Mutating a nanobody against UPF0102 protein CEN88_357

The target is CEN88_357, a bacterial protein of the UPF0102 family, and the sequence used may be a single domain of it.

Target sequence: MGDARKILGFRGEKRAVQFLVRKNYQILDQNLRLKFGEIDILAADGDDIVIVEVKTKTGDEMGNPLEQIDKKKRKKLLLLAREIYRLYPDRNIRIDAIGIEDNKIDHIKNAVGFE

Starting nanobody: QVQLVESGGGLVQAGGSLRLSCAVSGRSIIIRYMGWFRQAPGKEREFVATIDIVRGETLYADSVKGRFTISRDTAKNMVFLQMNSLKIEDTALYYCAVQLPSGDSSGYRPSDFDYWGQGTQVTVSS

Folding the sequences together gives this model.
Amino acid sequence: MGDARKILGFRGEKRAVQFLVRKNYQILDQNLRLKFGEIDILAADGDDIVIVEVKTKTGDEMGNPLEQIDKKKRKKLLLLAREIYRLYPDRNIRIDAIGIEDNKIDHIKNAVGFE
Amino acid sequence: QVQLVESGGGLVQAGGSLRLSCAVSGRSIIIRYMGWFRQAPGKEREFVATIDIVRGETLYADSVKGRFTISRDTAKNMVFLQMNSLKIEDTALYYCAVQLPSGDSSGYRPSDFDYWGQGTQVTVSS
């Protein structure tokens, strides 16, 4: 059922945006399509530009959001970070993950590092 | 402190060209839109052109479309307005402006722009 996963993902992204706004992040864009893929949320945390990957789940079986970013997705996120650097070259670019499970929101700063 | 400094204005004959520049300083701000507005004596400040920094999209007032081109030098934090086929009615004080991210950004309403330059005069003669 593609519709159920789509609706769950949409609700998760809205909750992630609200969470980030409460933490005084500025939302720059959502569902931003770039050459190497799509950024769920692009935000600013003070001087940092933050790429936020949002993961939503059904049930309580999942661990932290970092465990859900496989190697292929990590590579894509790093390519997206390079694209964002071209837009804001004098800013630090950070990749975070937000996991959403029912009533829990987990926010992992620097979930993907530049190696 | 955010500072916007325009340059490149002057006197030009109708049909001629000018290139305006705006240098933006202020490393602590995140810019969503950069753009140009103008004001003729006795008139309201009006939208000319803006560029969406994130999406790379440009927006132009109908009166300048096809004649003016907005561009950005990301490395130098500058925005430019190339003005071709200038008309007498393009005579105005031209302002550079930037809009910070917000939930209800328009990219064209003067009231939505957060920082403004002092302006540079463009005068088009016959």
């Amino acid at each position: 059922m593609g519709d159920a996963r789509k609706i769950l993902g949409f609700r998760g992204e809205k909750r992630a945006v609200q969470f980030l706004v409460r933490k005084n992040y500025q939302i720059l864009d959502q569902n931003l399509r770039l050459k190497f893929g799509e950024i769920d949320i692009l935000a600013a945390d003070g001087d940092d530009i933050v790429i936020v990957e949002v993961k939503t789940k059904t049930g309580d079986e999942m661990g932290n959001p970092l465990e859900q970013i496989d190697k292929k997705k990590r590579k894509k996120l790093l390519l997206l970070a390079r694209e964002i650097y071209r837009l804001y070259p004098d800013r630090n670019i950070r990749i975070d993950a937000i996991g959403i499970e029912d009533n829990k929101i987990d926010h992992i700063k620097n979930a993907v590092g530049f190696e | 402190q955010v500072q916007l400094v325009e340059s490149g204005g002057g006197l030009v004959q109708a049909g001629g060209s000018l290139r305006l520049s705006c240098a933006v300083s202020g490393r602590s701000i995140i810019i969503r839109y950069m753009g140009w507005f103008r004001q003729a004596p006795g008139k309201e400040r009006e939208f000319v052109a803006t560029i969406d920094i994130v999406r790379g999209e440009t927006l132009y007032a109908d009166s300048v479309k096809g004649r003016f081109t907005i561009s950005r030098d990301t490395a130098k934090n500058m925005v430019f307005l190339q003005m071709n086929s200038l008309k007498i009615e393009d005579t105005a004080l031209y302002y550079c402006a930037v809009q910070l991210p917000s939930g209800d950004s328009s990219g064209y309403r003067p009231s939505d722009f957060d920082y403004w330059g002092q302006g540079t005069q463009v005068t088009v003669s016959s």

The site spans the target's strand residues Gln26 to Gln30, Leu32, Leu34, Leu42, Ala44 and Ile49, its helix residues Arg86 and Leu87, and its loop residues Tyr88, Pro89 and Arg91. Numbering runs sequentially along each chain and follows no antibody scheme. Below, target residues are always marked as such, and all others belong to the nanobody.

All structures are modelled, and every effect on binding is computed from them rather than measured. Each mutant is made from, and compared with, the incumbent, meaning the best design so far.

Mutant 1. Ile53 to Val with Arg55 to Leu, both in CDR2, is predicted to leave the nanobody binding less tightly. In the incumbent, Ile53 rests against target Tyr88, while Arg55 forms a salt bridge with target Asp29, hydrogen bonds to the backbone of target Gln30 and lies against target Leu32. The mutant cannot be placed reliably on the target. Leucine cannot make arginine's polar contacts, which is a plausible cause, but the two mutations are not tested separately.

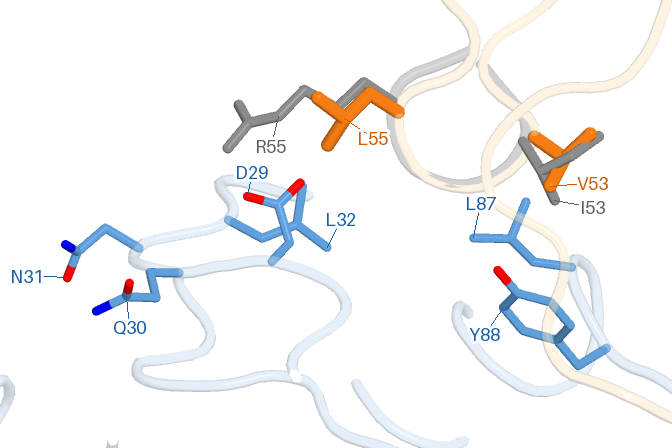
Ile53 to Val and Arg55 to Leu, overlaid on the earlier pose near target Asp29, Gln30, Leu32 and Tyr88, with old side chains gray, new ones orange and target residues blue. Throughout, dashed lines are the polar contacts of just the one model drawn; only those that persist from model to model count as bonds in the text.

Mutant 2. The Ser28 to Trp mutant is computed to be a weaker binder than the incumbent. Ser28, in CDR1, only grazes target Arg91, and with tryptophan there no dependable binding arrangement emerges. A large ring may be hard to accommodate at this edge of the interface.

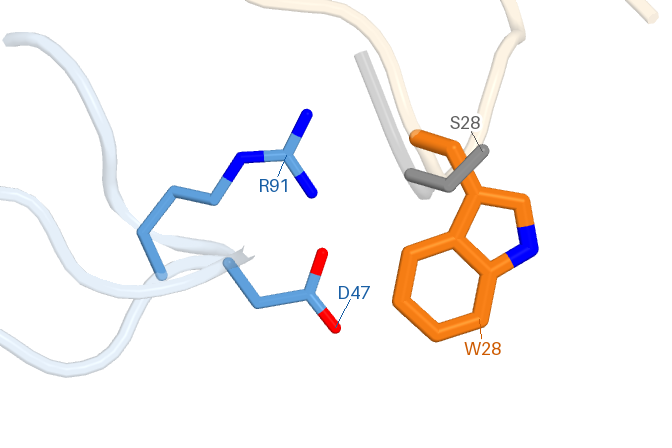
Ser28 to Trp, with target Asp47 and Arg91.

Mutant 3. For Arg27 to Tyr, the predicted consequence for complex formation is a loss. This CDR1 arginine has no lasting contact with the target, and the mutant's placement is uncertain, so the contacts do not explain the result.

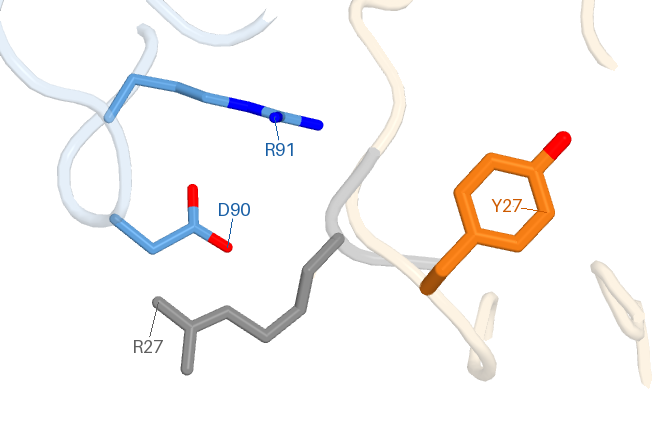
Arg27 to Tyr, overlaid on the earlier pose near target Asp90 and Arg91.

Mutant 4. Consider Tyr33 to Ala, which improves modelled binding. Neither residue at this CDR1 position holds a steady contact with the target, but Gly103 in CDR3 gains a backbone-to-backbone hydrogen bond with target Ile27. Removing the ring may let CDR3 settle against the target strand. Ala33 is carried forward.

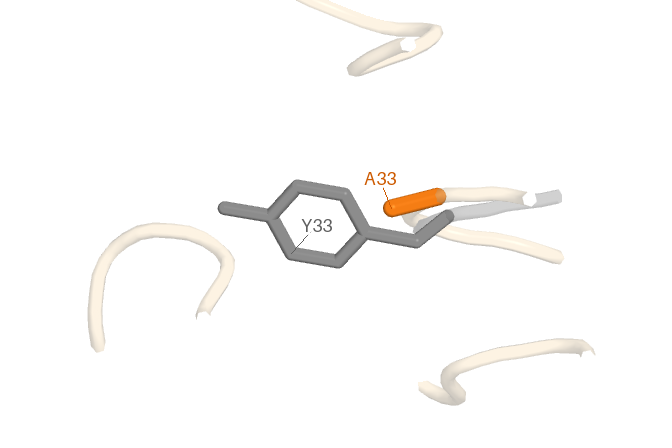
Tyr33 to Ala, with no target residue near enough to draw.

Mutant 5. Next is Arg32 to Leu, and the computed verdict is a large loss. Arg32, in CDR1, forms a salt bridge with target Asp29 and a hydrogen bond to the backbone of target Leu28. Leucine offers neither a charge nor a side-chain donor, and the mutant finds no convincing fit. These polar contacts probably anchor the loop.

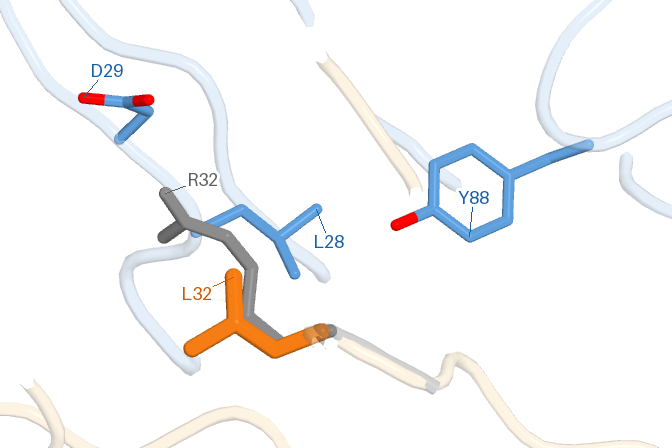
Arg32 to Leu, overlaid on the earlier pose near target Leu28, Asp29 and Tyr88.

Mutant 6. Ser102 to Arg is expected to leave the nanobody binding more tightly. This CDR3 position only brushes target Ile27, before and after. Elsewhere, Ser28 gains a hydrogen bond to target Asp47, so the benefit may be indirect, as the arginine's own contacts do not account for it. Arg102 joins Ala33 in the incumbent.

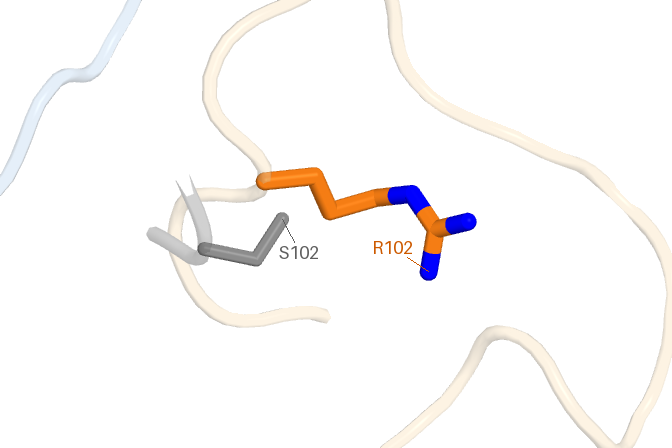
Ser102 to Arg, with no target residue close enough to show.

Mutant 7. The mutant combining Ile29 to Trp and Val54 to Tyr is predicted to be a far weaker binder than the incumbent. Ile29, in CDR1, hydrogen bonds through its backbone to target Arg91, and Val54, in CDR2, nestles among target Asp29, Leu32, Leu42 and Tyr88. The mutant has no trustworthy placement. Tyrosine may overfill the space that valine occupies, although the tryptophan could also be responsible.

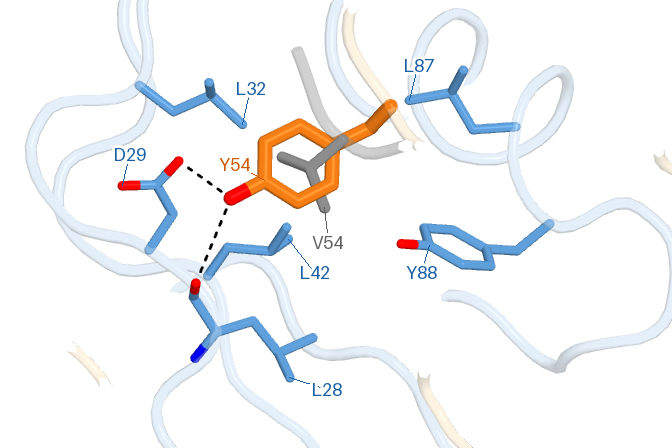
Val54 to Tyr, among target Leu28, Asp29, Leu32, Leu42 and Tyr88.

Mutant 8. For Val54 to Ile with Gly56 to Gln, both in CDR2, the modelled consequence is a gain. Ile54 keeps valine's contacts with target Leu32, Leu42 and Tyr88, and exchanges target Asp29 for target Leu28, a better match for a hydrocarbon side chain. Gln56 reaches target Leu87, where glycine had no stable contact. Fuller packing probably outweighs the loss of the bond between Ser28 and target Asp47, though neither mutation can be credited alone. Both are carried forward.

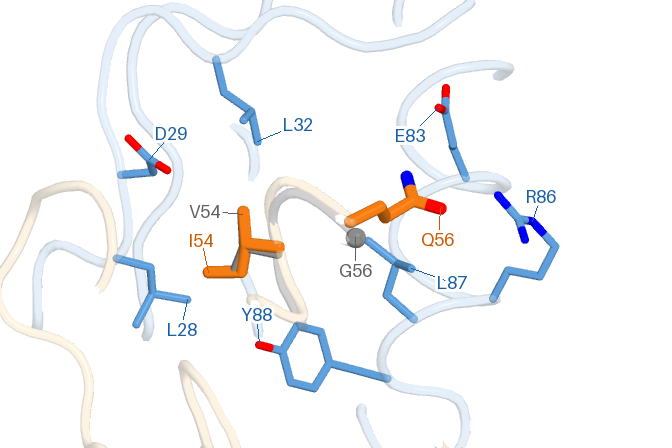
Val54 to Ile and Gly56 to Gln, with target Leu28, Leu32, Leu87 and Tyr88.

Mutant 9. Consider Ile29 to Val, which leaves predicted binding about the same. The hydrogen bond to target Arg91 comes from the backbone and survives, which probably explains why a shorter side chain matters little. The incumbent keeps Ile29.

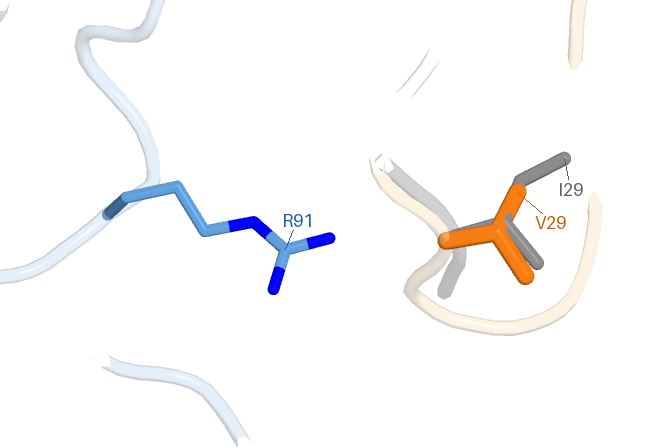
Ile29 to Val, beside target Arg91.

Mutant 10. On Gly103 to Leu, the computed verdict is a loss. Leucine leans on target Ile27, but the backbone hydrogen bond that glycine made with that residue disappears. Arg55 regains a bond to the backbone of target Gln30, which does not make up the difference. Glycine's flexibility may be what lets the two backbones meet.

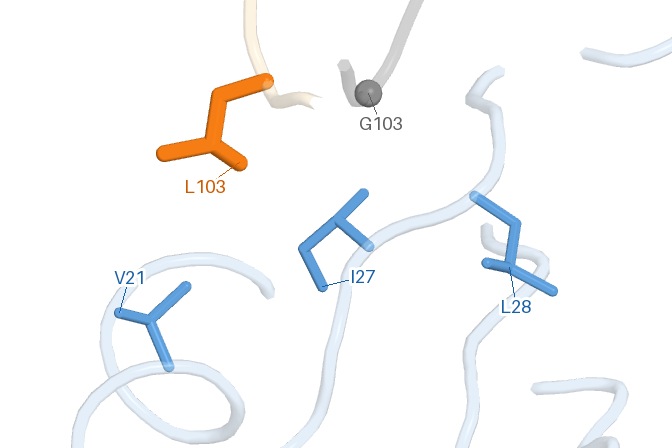
Gly103 to Leu, with target Val21, Ile27 and Leu28.

Mutant 11. Pro101 to Arg is predicted to leave the nanobody binding about as tightly. This CDR3 proline sits against target Gln26 and Leu28, whereas arginine only skims target Gln26 and Ile27. The backbones of Ile30 and Leu100 gain hydrogen bonds to target Gln26, and Arg32 gains packing against target Leu28. Meanwhile, framework Arg72 loses its bond to the backbone of target Leu87, and Gly103 loses its bond to target Ile27. The changes appear to cancel, and Pro101 stays.

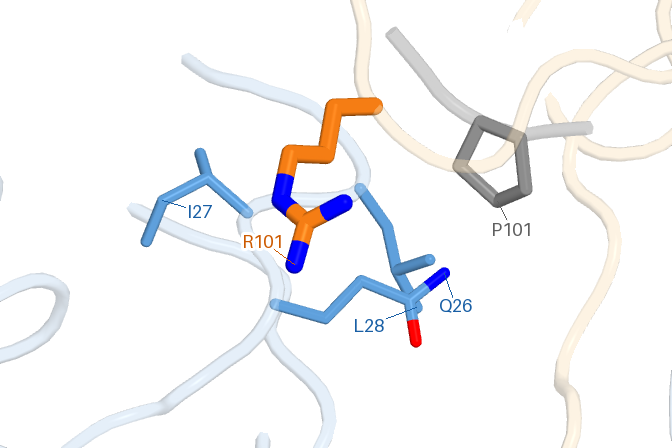
Pro101 to Arg, with target Gln26, Ile27 and Leu28.

Mutant 12. The Ile30 to Gln mutant is modelled as a much weaker binder than the incumbent. Ile30, in CDR1, fits against target Leu28, Tyr88 and Arg91. Glutamine instead lies against target Gln26, Leu28 and Ala44 and hydrogen bonds to target Arg91. Its neighbours lose their hydrogen bonds, Ser28 and Ile29 to target Arg91 and Ile31 to target Tyr88. A polar amide in this hydrophobic patch seems to displace CDR1, and new bonds from Arg55 and Gly103 to target Gln30 do not compensate.

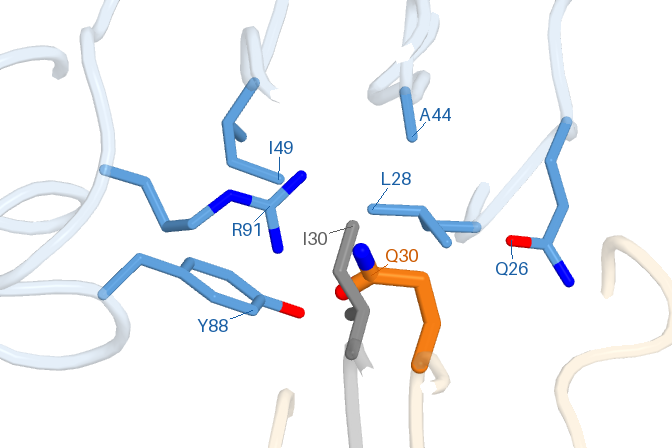
Ile30 to Gln, among target Gln26, Leu28, Ala44, Tyr88 and Arg91.

Mutant 13. For Gly103 to Leu with Ser111 to Ala, both in CDR3, the expected consequence is a loss. Position 111 has no persistent target contact with either side chain, and Leu103 again trades the backbone bond to target Ile27 for side-chain packing. Since that mutation is unfavorable alone in mutant 10, it is the likely cause here.

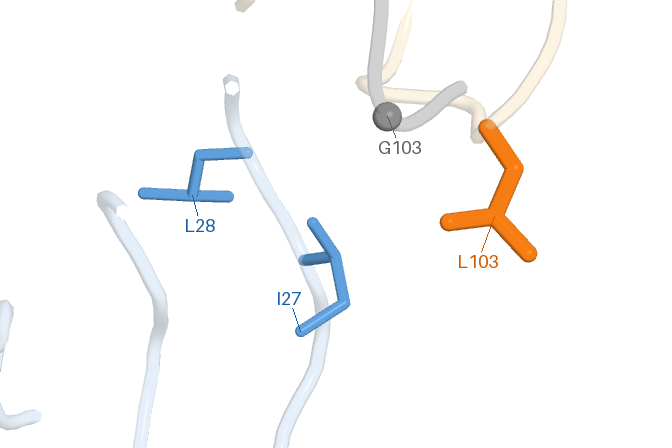
Gly103 to Leu, beside target Ile27 and Leu28.

Mutant 14. Consider Asp104 to Ser, which makes little difference to computed binding. Both side chains at this CDR3 position make only glancing contact with target Leu28 and Asp29, so the negative charge seems too peripheral to matter. The incumbent keeps Asp104.

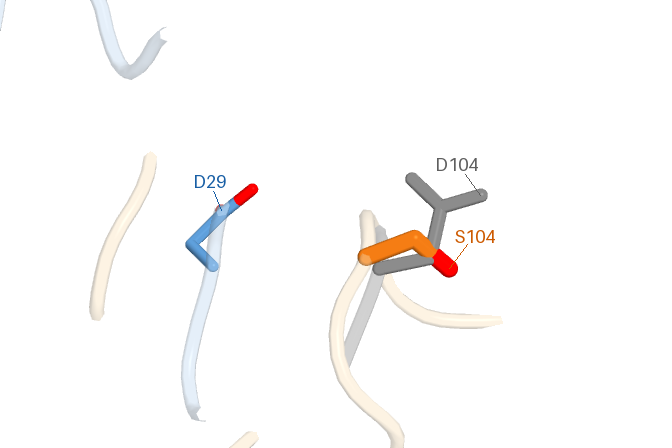
Asp104 to Ser, near target Asp29.

Mutant 15. On Arg32 to Thr, the predicted verdict is a large loss. The salt bridge to target Asp29 and the bond to the backbone of target Leu28 give way to a faint contact with target Tyr88. Pro101 also loses contact with target Gln26, while Gly103 gains a backbone bond to target Gln30. Threonine is polar but short and neutral. Together with mutant 5, this suggests that the position needs arginine's reach and charge.

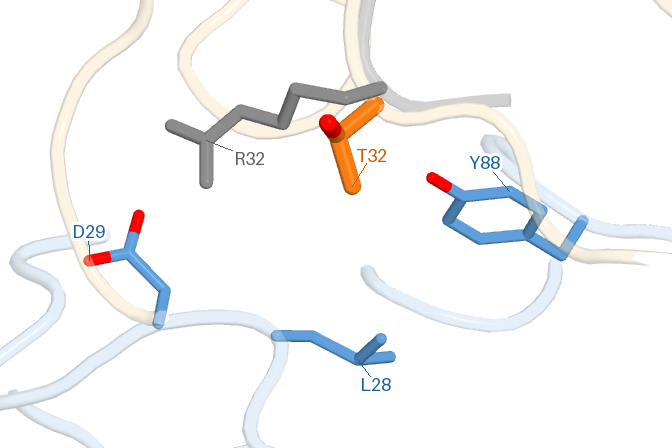
Arg32 to Thr, with target Leu28, Asp29 and Tyr88.

Mutant 16. Ile53 to Trp is expected to leave the nanobody binding about as tightly as before. Tryptophan rests on target Tyr88 as isoleucine does, so the position seems to have room for bulk without offering it a new partner. Ile53 stays.

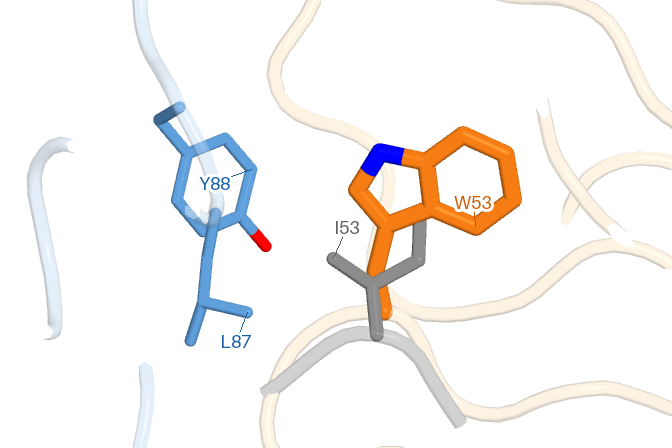
Ile53 to Trp, with target Leu87 and Tyr88.

The best design overall is mutant 8, which carries Tyr33 to Ala, Val54 to Ile, Gly56 to Gln and Ser102 to Arg. It is predicted to bind far better than the starting nanobody, and its interface is modelled with confidence.

Final nanobody: QVQLVESGGGLVQAGGSLRLSCAVSGRSIIIRAMGWFRQAPGKEREFVATIDIIRQETLYADSVKGRFTISRDTAKNMVFLQMNSLKIEDTALYYCAVQLPRGDSSGYRPSDFDYWGQGTQVTVSS

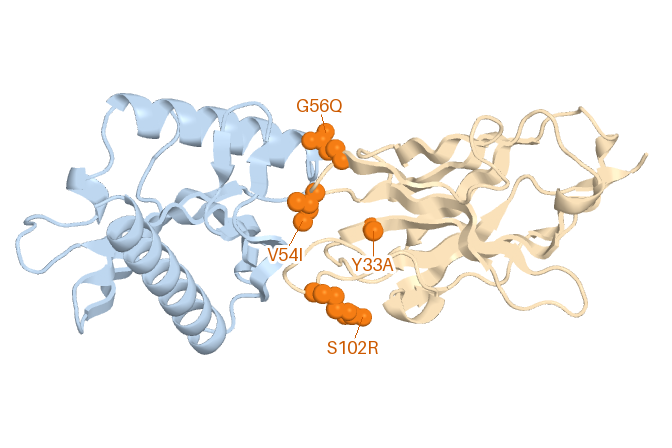
The whole final complex, with the target pale blue, the nanobody pale orange and the side chains that differ from the start as orange spheres.

Against this target, the predictions favor aliphatic side chains on the patch around target Leu28, Leu32, Leu42 and Tyr88, supplied by Ile30 and Ile54. They also favor long, positive side chains beside target Asp29, clearly at Arg32 and less certainly at Arg55. Hydrogen bonds involving backbone atoms surround this core, joining Ile29 to target Arg91, Ile31 to target Tyr88, Arg72 to target Leu87 and Gly103 to target Ile27. Ala33 and Arg102 are favored despite little direct contact, and Gln56 is favored in combination with Ile54. Positions 29, 53, 101 and 104 tolerate the single mutations tried.

The predictions most strongly disfavor a polar amide at 30, a shorter neutral residue at 32, and large aromatics at 29 and 54 together. They also count against tyrosine at 27, tryptophan at 28, leucine in place of Gly103, and valine at 53 paired with leucine at 55.